# Sequence changes in a nanobody against the ribosomal silencing factor RsfS: a residue-by-residue note

## Sequences

The target is the ribosomal silencing factor RsfS from Thermotogota, possibly a single domain of it. RsfS proteins bind the large ribosomal subunit and hinder its joining with the small one. The binder is a nanobody, a single antibody domain that recognizes its target mainly through three loops, CDR1 to CDR3.

Target (RsfS): MDGNIREIVKILYDKEAADIVLLDVSEVSNLTSYFVIATANSDPHMEALRDGILDFLEKHNVPVIYYDKGKGYDWMVIDCGYFIVHIFSNRGREFYALEDLWLNAKRYDVEEIISL

Starting nanobody: QVQLVESGGGLVQAGGSLRLSCAVSGRTFDGYPHGWFRQAPGKEREFVATIIERYLLTLYADSVKGRFTISRDTAKNMVFLQMNSLKIEDTALYYCAVGLTFTPARPGDPDGYDYWGQGTQVTVSS

Co-folded model of the target and the binder:
């Protein structure tokens, strides 16, 4: 885990995203290494989280391969190659049931990432 | 020259099993969405299953959860659908599809898939 991921987790935390989780998927994927996962409570909140992260990435010259630009999504991604940020609505977090898909990944909660 | 060719369809009794295969040629699509859709006569095409390896996602329609399993063989550039406990209402023409967009916002939406096979018929009898 590098400083960019730590700062993105802090941005999500400071902007009051819910259920912030970091998954190390490097042992179960040959396509990427980390998922940063959070839940937004509304469409404007989801957009604010996305835009705040995109602003950080631009200012720190972190390449972005792809990101979802639209509105009203239940699941948005910001794909930075070695890590991918996943932003869900409450409905999206429940519907996709991703905890079953990611059982073999090492999980870190926000408290483990951000010193208290 | 991308081609998707489905196989493994046929006639099967209710409660039986079939395994569909989709051979993808012309290009590899590692990490991209690979999906199965189906269309019964007189109905709209419906989502069955998708696998998006870049997001470690497998997603199933509610009607097939627990009975169907999507998988890939990346080395052979193939995608599969294992269908167990088949029901009469599973009778349909089954299509394999691959998308070029990594958007997860609508993984079951056929508009998110760019290449399609011709389909393989599955007929479930009582």
């Amino acid at each position: 885990m590098d400083g960019n991921i730590r700062e993105i987790v802090k941005i999500l935390y400071d902007k009051e995203a819910a259920d912030i989780v970091l998954l190390d998927v490097s042992e179960v994927s040959n396509l990427t290494s980390y998922f940063v996962i959070a839940t937004a409570n509304s469409d404007p909140h989801m957009e604010a989280l996305r835009d705040g992260i995109l602003d950080f990435l631009e200012k720190h010259n972190v390449p972005v391969i792809y990101y979802d630009k639209g509105k009203g999504y239940d699941w948005m991604v910001i794909d930075c190659g070695y890590f991918i940020v996943h932003i869900f609505s409450n409905r999206g977090r429940e519907f996709y049931a991703l905890e079953d898909l990611w059982l073999n990944a090492k999980r870190y909660d926000v408290e483990e990432i951000i010193s208290l | 020259q991308v081609q998707l060719v489905e196989s493994g369809g046929g006639l099967v009794q209710a409660g039986g099993s079939l395994r569909l295969s989709c051979a993808v040629s012309g290009r590899t699509f590692d990490g991209y969405p690979h999906g199965w859709f189906r269309q019964a006569p007189g109905k709209e095409r419906e989502f069955v299953a998708t696998i998006i390896e870049r997001y470690l996602l497998t997603l199933y329609a509610d009607s097939v959860k627990g009975r169907f399993t999507i998988s890939r063989d990346t080395a052979k550039n193939m995608v599969f659908l294992q269908m167990n406990s088949l029901k009469i209402e599973d009778t349909a023409l089954y299509y394999c599809a691959v998308g070029l967009t990594f958007t997860p916002a609508r993984p079951g939406d056929p508009d998110g898939y760019d290449y399609w096979g011709q389909g393989t018929q599955v007929t479930v009898s009582s």

Residues are numbered sequentially along each chain as shown. Nothing here was tested at the bench: the structures, and every effect on binding, are a model's predictions.

## The site

The nanobody faces a largely hydrophobic and aromatic surface of RsfS. Target strands supply Phe35, Ile65, Tyr66, Trp75, Val77, Ile84 and His86, along with one acidic residue, Asp79. Target helices add Phe95, Tyr96, Leu98, Leu101 and Trp102, and nearby loops add Val25, Val28, Ser29, Leu31, Thr32, Asp68, Tyr73 and Gly81.

In the starting model, CDR2 of the binder supplies much of the contact. Its Arg54 forms a salt bridge with target Asp79, hydrogen-bonds to the backbone of target Leu31 and lies against target Ile84. Its Tyr55 covers target Trp75, Val77, Ile84 and His86, while Leu56, Leu57 and Leu59 add greasy contacts alongside. From CDR3, Thr103, Pro104, Ala105 and Pro107 reach target residues including Tyr66, Asp68, Tyr73, Trp75 and Tyr96.

Each mutant below is built on the best design so far and compared with it.

## p.Leu57Ala + p.Pro107Val

The first mutant trims one residue in CDR2 and swaps another in CDR3. In the starting design, binder Leu57 rests on target Trp75, and binder Pro107 on target Tyr96. Benchmarked against the starting design, the p.Leu57Ala + p.Pro107Val variant is ranked higher for predicted binding, and both changes are carried forward.

Ala57 keeps only slight contact with target Trp75, Leu98 and Leu101, and Val107 has no lasting contact. Meanwhile, binder Leu56 gains target Ser29 and binder Leu59 gains target Trp75. A smaller residue at 57 may let these neighbours settle closer, but the two changes are not separated.

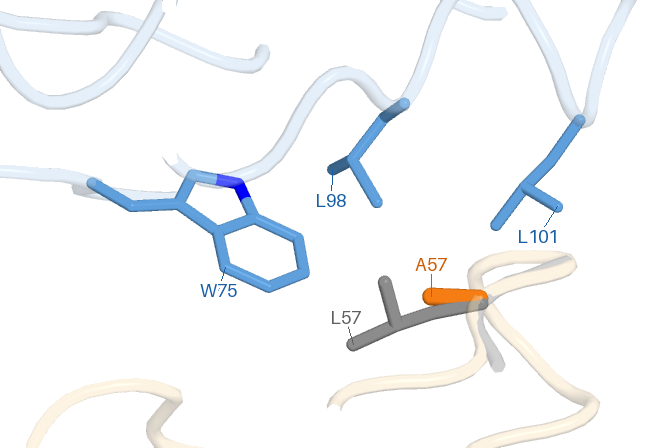
Close-up of p.Leu57Ala, with the old side chain in gray, the new one in orange, and target residues Trp75, Leu98 and Leu101 in blue. Only one of the repeated predictions is pictured each time, with dashes for its possible hydrogen bonds; a bond that most other predictions lack is treated as absent in the text.

## p.Arg54Gly

This change removes the whole side chain of binder Arg54, and with it the means of making the salt bridge to target Asp79, the hydrogen bond to the backbone of target Leu31 and the contact with target Ile84. p.Arg54Gly, compared with the best design so far, is predicted to reduce affinity for the target by a large margin, so Arg54 stays.

The model no longer places the mutant reliably on the target. The likely reason is the loss of a positive charge opposite target Asp79.

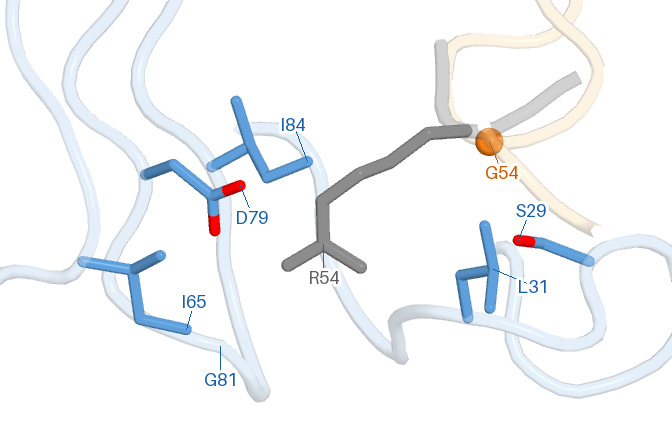
Close-up of p.Arg54Gly near target residues Ser29, Leu31, Ile65, Asp79, Gly81 and Ile84.

## p.Arg54Ile

Here the same arginine, with the same three contacts, becomes a hydrophobic residue of moderate size. On p.Arg54Ile, the model expects much weaker affinity for the target, and the best design so far is unchanged.

Ile54 still touches target Leu31 and Ile84, but the salt bridge and side-chain hydrogen bond are gone, and binder Leu56 loses target Ser29. Since greasy contact survives at position 54 itself, the missing charge and polarity are the probable cause.

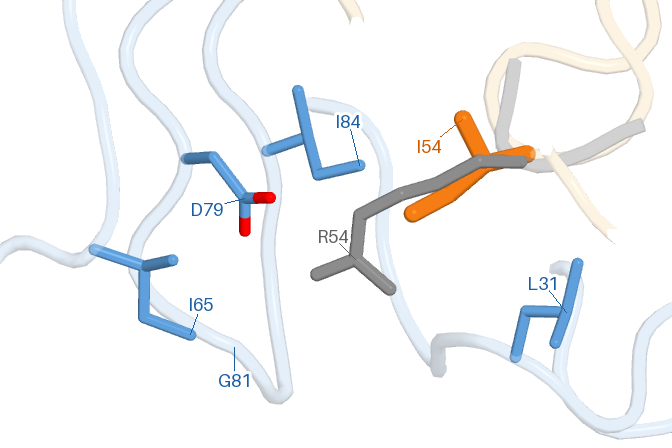
Close-up of p.Arg54Ile near target residues Leu31, Ile65, Asp79, Gly81 and Ile84.

## p.Arg54Ser

Serine is polar, like the arginine it replaces, but it is short and uncharged. The question is whether polarity alone can stand in for a side chain that reaches target Asp79, Leu31 and Ile84. Benchmarked against the best design so far, the p.Arg54Ser variant is ranked far lower for predicted binding, and Arg54 is kept.

No dependable placement of the mutant emerges. Serine probably falls short on both counts, having neither the charge to pair with target Asp79 nor the length of arginine.

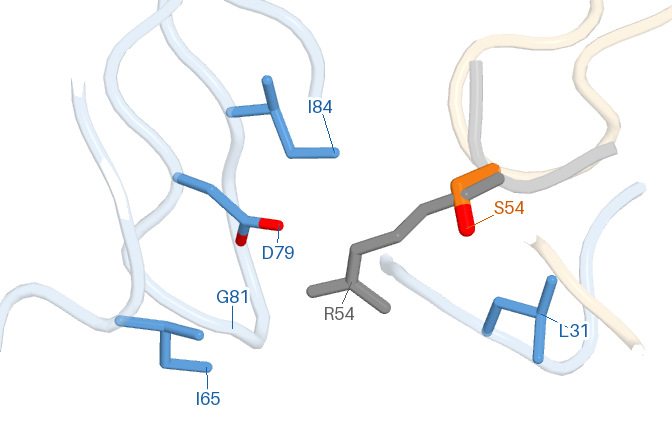
Close-up of p.Arg54Ser near target residues Leu31, Ile65, Asp79, Gly81 and Ile84.

## p.Glu53Arg + p.Tyr55Glu

These changes flank Arg54. Binder Glu53 makes only marginal contact with target Leu31. Binder Tyr55 is far more involved, lying over target Trp75, Val77, Ile84 and His86, with its backbone hydrogen-bonded to target Trp102. p.Glu53Arg + p.Tyr55Glu, compared with the best design so far, is predicted to reduce affinity for the target severely; neither change is retained.

The model cannot settle on a placement for this mutant. A plausible cause is the exchange of an aromatic ring for a charged side chain on a mostly hydrophobic patch, although the part played by Arg53 remains unknown.

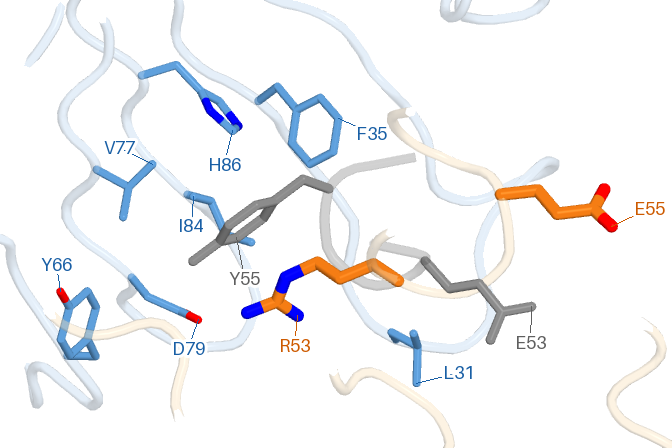
Close-up of p.Glu53Arg + p.Tyr55Glu, laid onto the earlier design's pose, near target residues Leu31, Phe35, Tyr66, Val77, Asp79, Ile84 and His86.

## p.Leu56Tyr + p.Ala57Thr

Binder Leu56 sits among target Val25, Ser29, Phe35 and Trp102, and its backbone hydrogen-bonds to target Trp102. Next to it, Ala57 makes only light contact with target Trp75, Leu98 and Leu101. The mutant enlarges both side chains. For p.Leu56Tyr + p.Ala57Thr, the prediction is weaker affinity for the target, and Leu56 and Ala57 remain.

Tyr56 now meets target Val28, Phe35 and Leu101, and Thr57 lies on target Trp75, but the backbone hydrogen bond from binder Tyr55 to target Trp102 disappears. The added bulk may disturb this stretch of CDR2; which change matters more is unresolved.

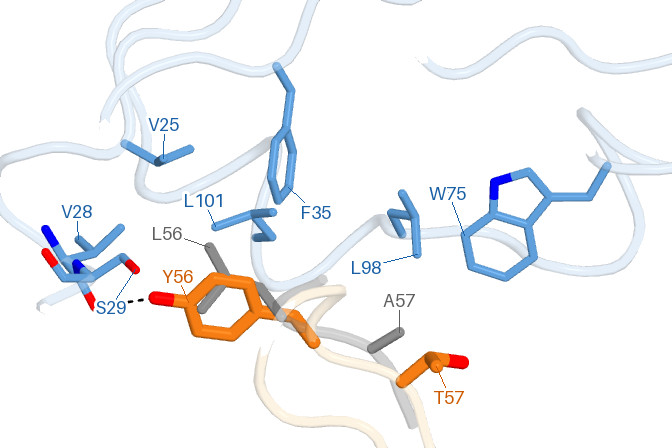
Close-up of p.Leu56Tyr + p.Ala57Thr near target residues Val25, Val28, Ser29, Phe35, Trp75, Leu98 and Leu101.

## p.Leu56Pro + p.Pro104Val

This mutant puts a proline into CDR2 in place of Leu56, whose contacts are those just described, and takes one out of CDR3, where binder Pro104 lies against target Trp75 and Val77. Benchmarked against the best design so far, the p.Leu56Pro + p.Pro104Val variant is ranked lower for predicted binding. Both original residues are kept.

The nanobody shifts on the target. Pro56 has no lasting contact, Val104 moves to target Tyr66, and binder Tyr55 loses target Trp75. Proline's rigidity may not suit position 56, but the pair cannot be disentangled.

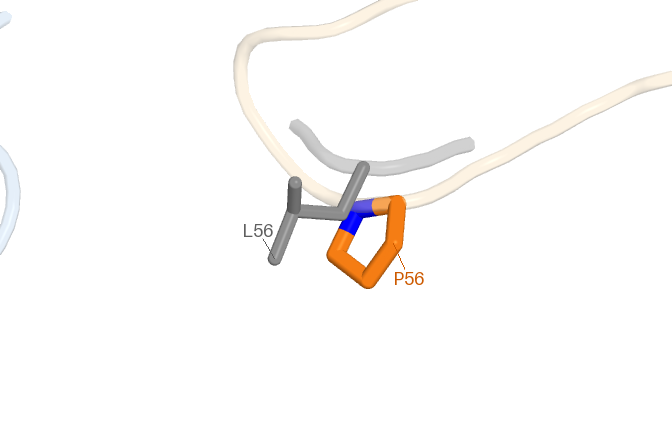
Close-up of p.Leu56Pro, with the old binder laid onto the new pose and no target residue close enough to be drawn.

## p.Gly31Asn + p.Tyr55Phe

Binder Gly31, in CDR1, only grazes target Leu31. At position 55, the change to phenylalanine keeps the aromatic ring over target Trp75, Val77, Ile84 and His86 and removes just the hydroxyl. p.Gly31Asn + p.Tyr55Phe, compared with the best design so far, is predicted to reduce affinity for the target, and neither change is adopted.

Phe55 repeats every contact listed for Tyr55, and Asn31 still only grazes target Leu31. Elsewhere, binder Arg54 gains a hydrogen bond to the backbone of target Gly81, while binder Leu59 loses target Trp75 and binder Thr103 loses a hydrogen bond to target Tyr66. Those losses may contribute, but they do not show which change is responsible.

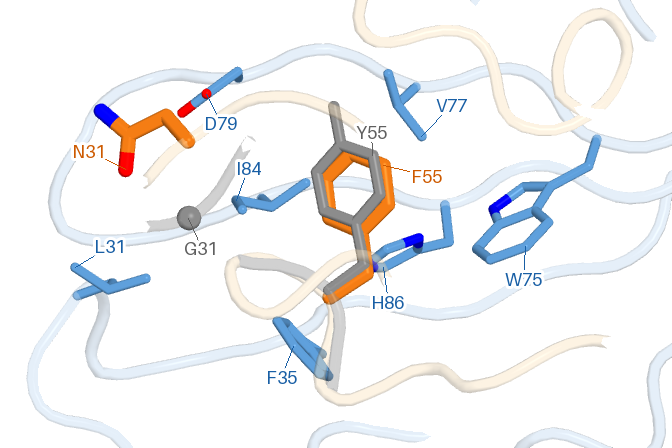
Close-up of p.Gly31Asn + p.Tyr55Phe near target residues Leu31, Phe35, Trp75, Val77, Asp79, Ile84 and His86.

## p.Phe102Leu

Binder Phe102, in CDR3, has only slight contact with target Tyr66. The change replaces its aromatic ring with a smaller, branched hydrophobic side chain. On p.Phe102Leu, the model expects improved affinity for the target, and Leu102 enters the best design so far.

Leu102 rests firmly on target Tyr66, and binder Arg54 gains a hydrogen bond to the backbone of target Gly81. Leucine's smaller size probably suits this spot better than the phenylalanine ring.

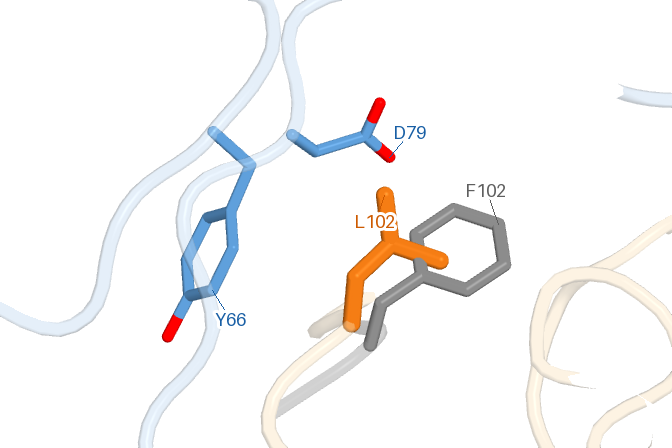
Close-up of p.Phe102Leu near target residues Tyr66 and Asp79.

## p.Leu56Trp

Position 56 is changed alone this time, from leucine to the largest aromatic residue. Binder Leu56 still lies among target Val25, Ser29, Phe35 and Trp102, with its backbone hydrogen bond to target Trp102. Benchmarked against the best design so far, the p.Leu56Trp variant is ranked far lower for predicted binding, and Leu56 stays.

The backbone hydrogen bond and the contact with target Trp102 persist, and target Val28 is gained, but Val25, Ser29 and Phe35 are lost. Tryptophan is probably too large for the place that leucine fills.

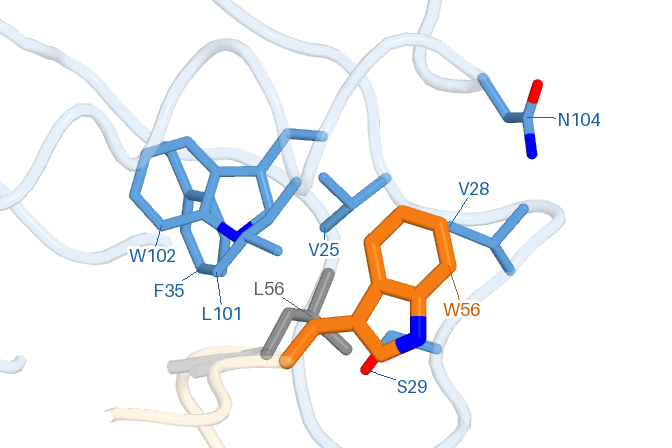
Close-up of p.Leu56Trp near target residues Val25, Val28, Ser29, Phe35, Leu101, Trp102 and Asn104.

## p.Thr58Ile + p.Pro104Tyr

Binder Thr58 makes marginal contact with target Leu101, and binder Pro104 lies on target Trp75 and Val77. Both replacements offer more hydrophobic surface. p.Thr58Ile + p.Pro104Tyr, compared with the best design so far, is predicted to reduce affinity for the target, so Thr58 and Pro104 remain.

Ile58 does make fuller contact with target Leu101, and Tyr104 touches target Trp75 and Tyr96 but gives up Val77. The contacts do not clearly account for the result; the bulk of tyrosine is one possible cause.

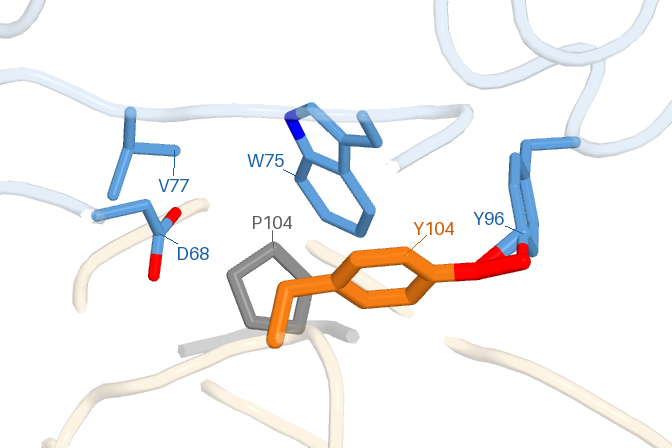
Close-up of p.Pro104Tyr near target residues Asp68, Trp75, Val77 and Tyr96.

## p.Leu59Tyr

Binder Leu59, near the end of CDR2, sits on target Trp75 and Tyr96. Tyrosine could in principle meet the same two aromatic residues with a ring of its own. For p.Leu59Tyr, the prediction is much weaker affinity for the target, and Leu59 is retained.

Tyr59 touches the same two target residues, so the contacts offer no explanation. Its greater size and added hydroxyl may be poorly tolerated here.

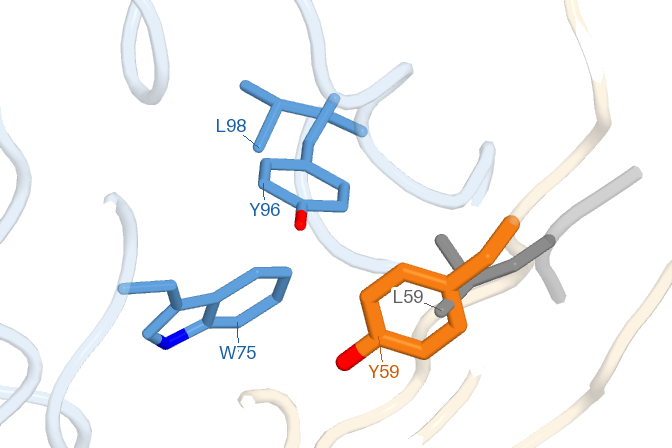
Close-up of p.Leu59Tyr near target residues Trp75, Tyr96 and Leu98.

## p.Thr101Val + p.Asp109Arg

Both positions lie in CDR3, and neither binder residue has lasting contact with the target. The first change swaps a polar side chain for a hydrophobic one of similar size; the second reverses a charge. Benchmarked against the best design so far, the p.Thr101Val + p.Asp109Arg variant is ranked about equally for predicted binding, and it is not carried forward.

Val101 and Arg109 also lack lasting contact, which fits the small net effect.

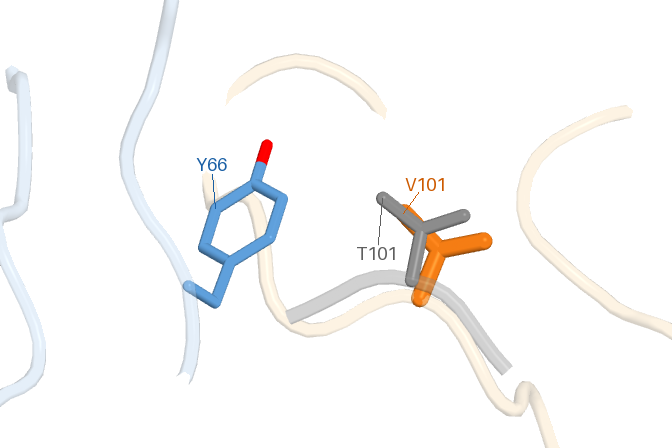
Close-up of p.Thr101Val near target residue Tyr66.

## p.Asp30Asn

Binder Asp30, in CDR1, has no lasting contact with the target. Asparagine is nearly the same size but uncharged. p.Asp30Asn, compared with the best design so far, is predicted to preserve affinity for the target, more or less, and Asp30 is kept.

Asn30 makes no lasting contact either, so removing this charge probably matters little to the interface.

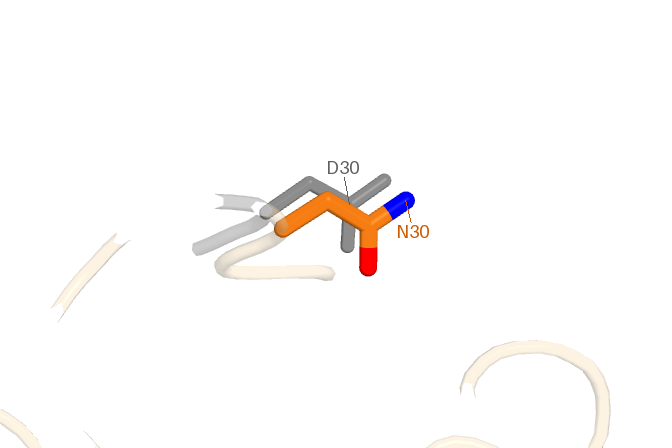
Close-up of p.Asp30Asn, with no target residue close enough to be drawn.

## p.Thr103Gly + p.Asp109Arg

Binder Thr103 lies on target Tyr66 and hydrogen-bonds to target Asp68; glycine removes the side chain that makes such contact. The charge reversal at binder position 109, away from the target, appears again beside it. On p.Thr103Gly + p.Asp109Arg, the model expects improved affinity for the target, and both changes join the best design so far.

Gly103 only skims target Tyr66 and Asp68, and Arg109 has no lasting contact, so the contacts do not explain the gain. Since p.Asp109Arg made little difference alongside p.Thr101Val, the glycine is the likelier source, though it was never tried alone.

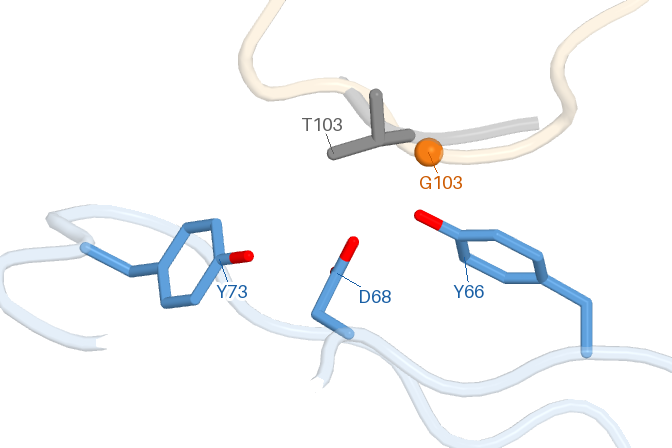
Close-up of p.Thr103Gly near target residues Tyr66, Asp68 and Tyr73.

## p.Tyr55Ala + p.Leu102Trp

This mutant shrinks one contact residue and enlarges another. Binder Tyr55 covers target Trp75, Val77, Ile84 and His86, and binder Leu102 rests on target Tyr66. Benchmarked against the best design so far, the p.Tyr55Ala + p.Leu102Trp variant is ranked lower for predicted binding, and neither change is kept.

Ala55 retains target Trp75 and the backbone hydrogen bond to target Trp102 but loses the other three residues. Trp102 of the binder gains target Val77, Asp79 and Ile84, with hydrogen bonds to Asp79 and, through its backbone, to Tyr66. These new contacts evidently do not make up for the mutant's losses in the model, perhaps because the tyrosine ring is missing.

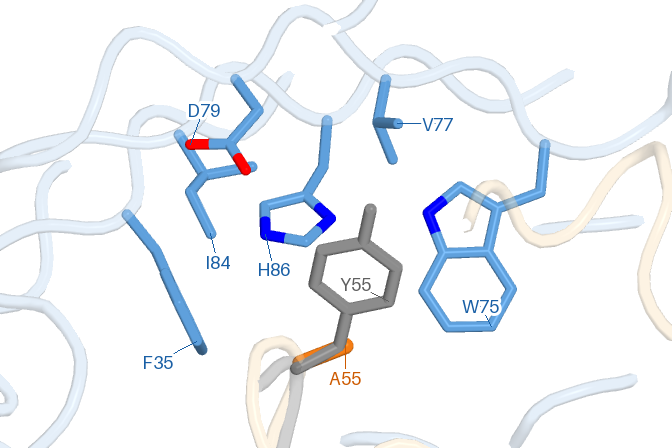
Close-up of p.Tyr55Ala near target residues Phe35, Trp75, Val77, Asp79, Ile84 and His86.

## The best design overall

The best design overall combines p.Leu57Ala, p.Phe102Leu, p.Thr103Gly, p.Pro107Val and p.Asp109Arg. It is predicted to bind far better than the starting nanobody, and the model is confident of its interface.

Final nanobody: QVQLVESGGGLVQAGGSLRLSCAVSGRTFDGYPHGWFRQAPGKEREFVATIIERYLATLYADSVKGRFTISRDTAKNMVFLQMNSLKIEDTALYYCAVGLTLGPARVGRPDGYDYWGQGTQVTVSS

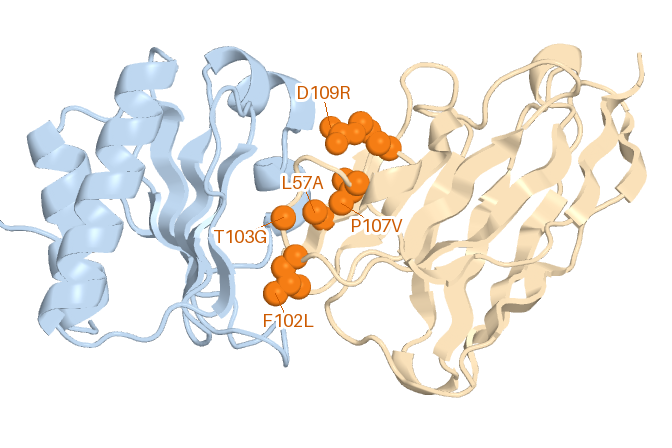
The whole final complex, with the target in pale blue, the binder in pale orange, and the side chains that differ from the starting design as orange spheres.

## What this target wants from a binder

The predictions favor a CDR2 built around arginine at binder position 54. Glycine, serine and isoleucine all fare far worse there, which points to a long, positively charged side chain facing target Asp79. Beside it, tyrosine is the best residue tried at position 55, over target Trp75, Val77, Ile84 and His86. Glutamate, phenylalanine and alanine each came with a second change and a poorer prediction, so the importance of the ring is likely, and that of the hydroxyl less certain.

Leucine is favored at positions 56 and 59. Tryptophan at 56 and tyrosine at 59 each do much worse alone, so larger aromatic side chains are best avoided at both, even where contacts appear to be preserved. Alanine at 57 belongs to a better design, but its own share is unproven.

In CDR3, leucine at 102 is favored over phenylalanine against target Tyr66, while tryptophan there has been tried only alongside the loss of Tyr55. Glycine at 103 looks favorable, with some doubt because it arrived with another change. Proline at 104, against target Trp75 and Val77, is the safer choice, since valine and tyrosine both appear in poorer mutants, though never alone. Ala105 touches target Tyr73 but was never varied.

More contact is not always better: several mutants gain contacts and still rank lower. The predictions favor keeping the charge at 54 and the ring at 55, with compact hydrophobic residues around them.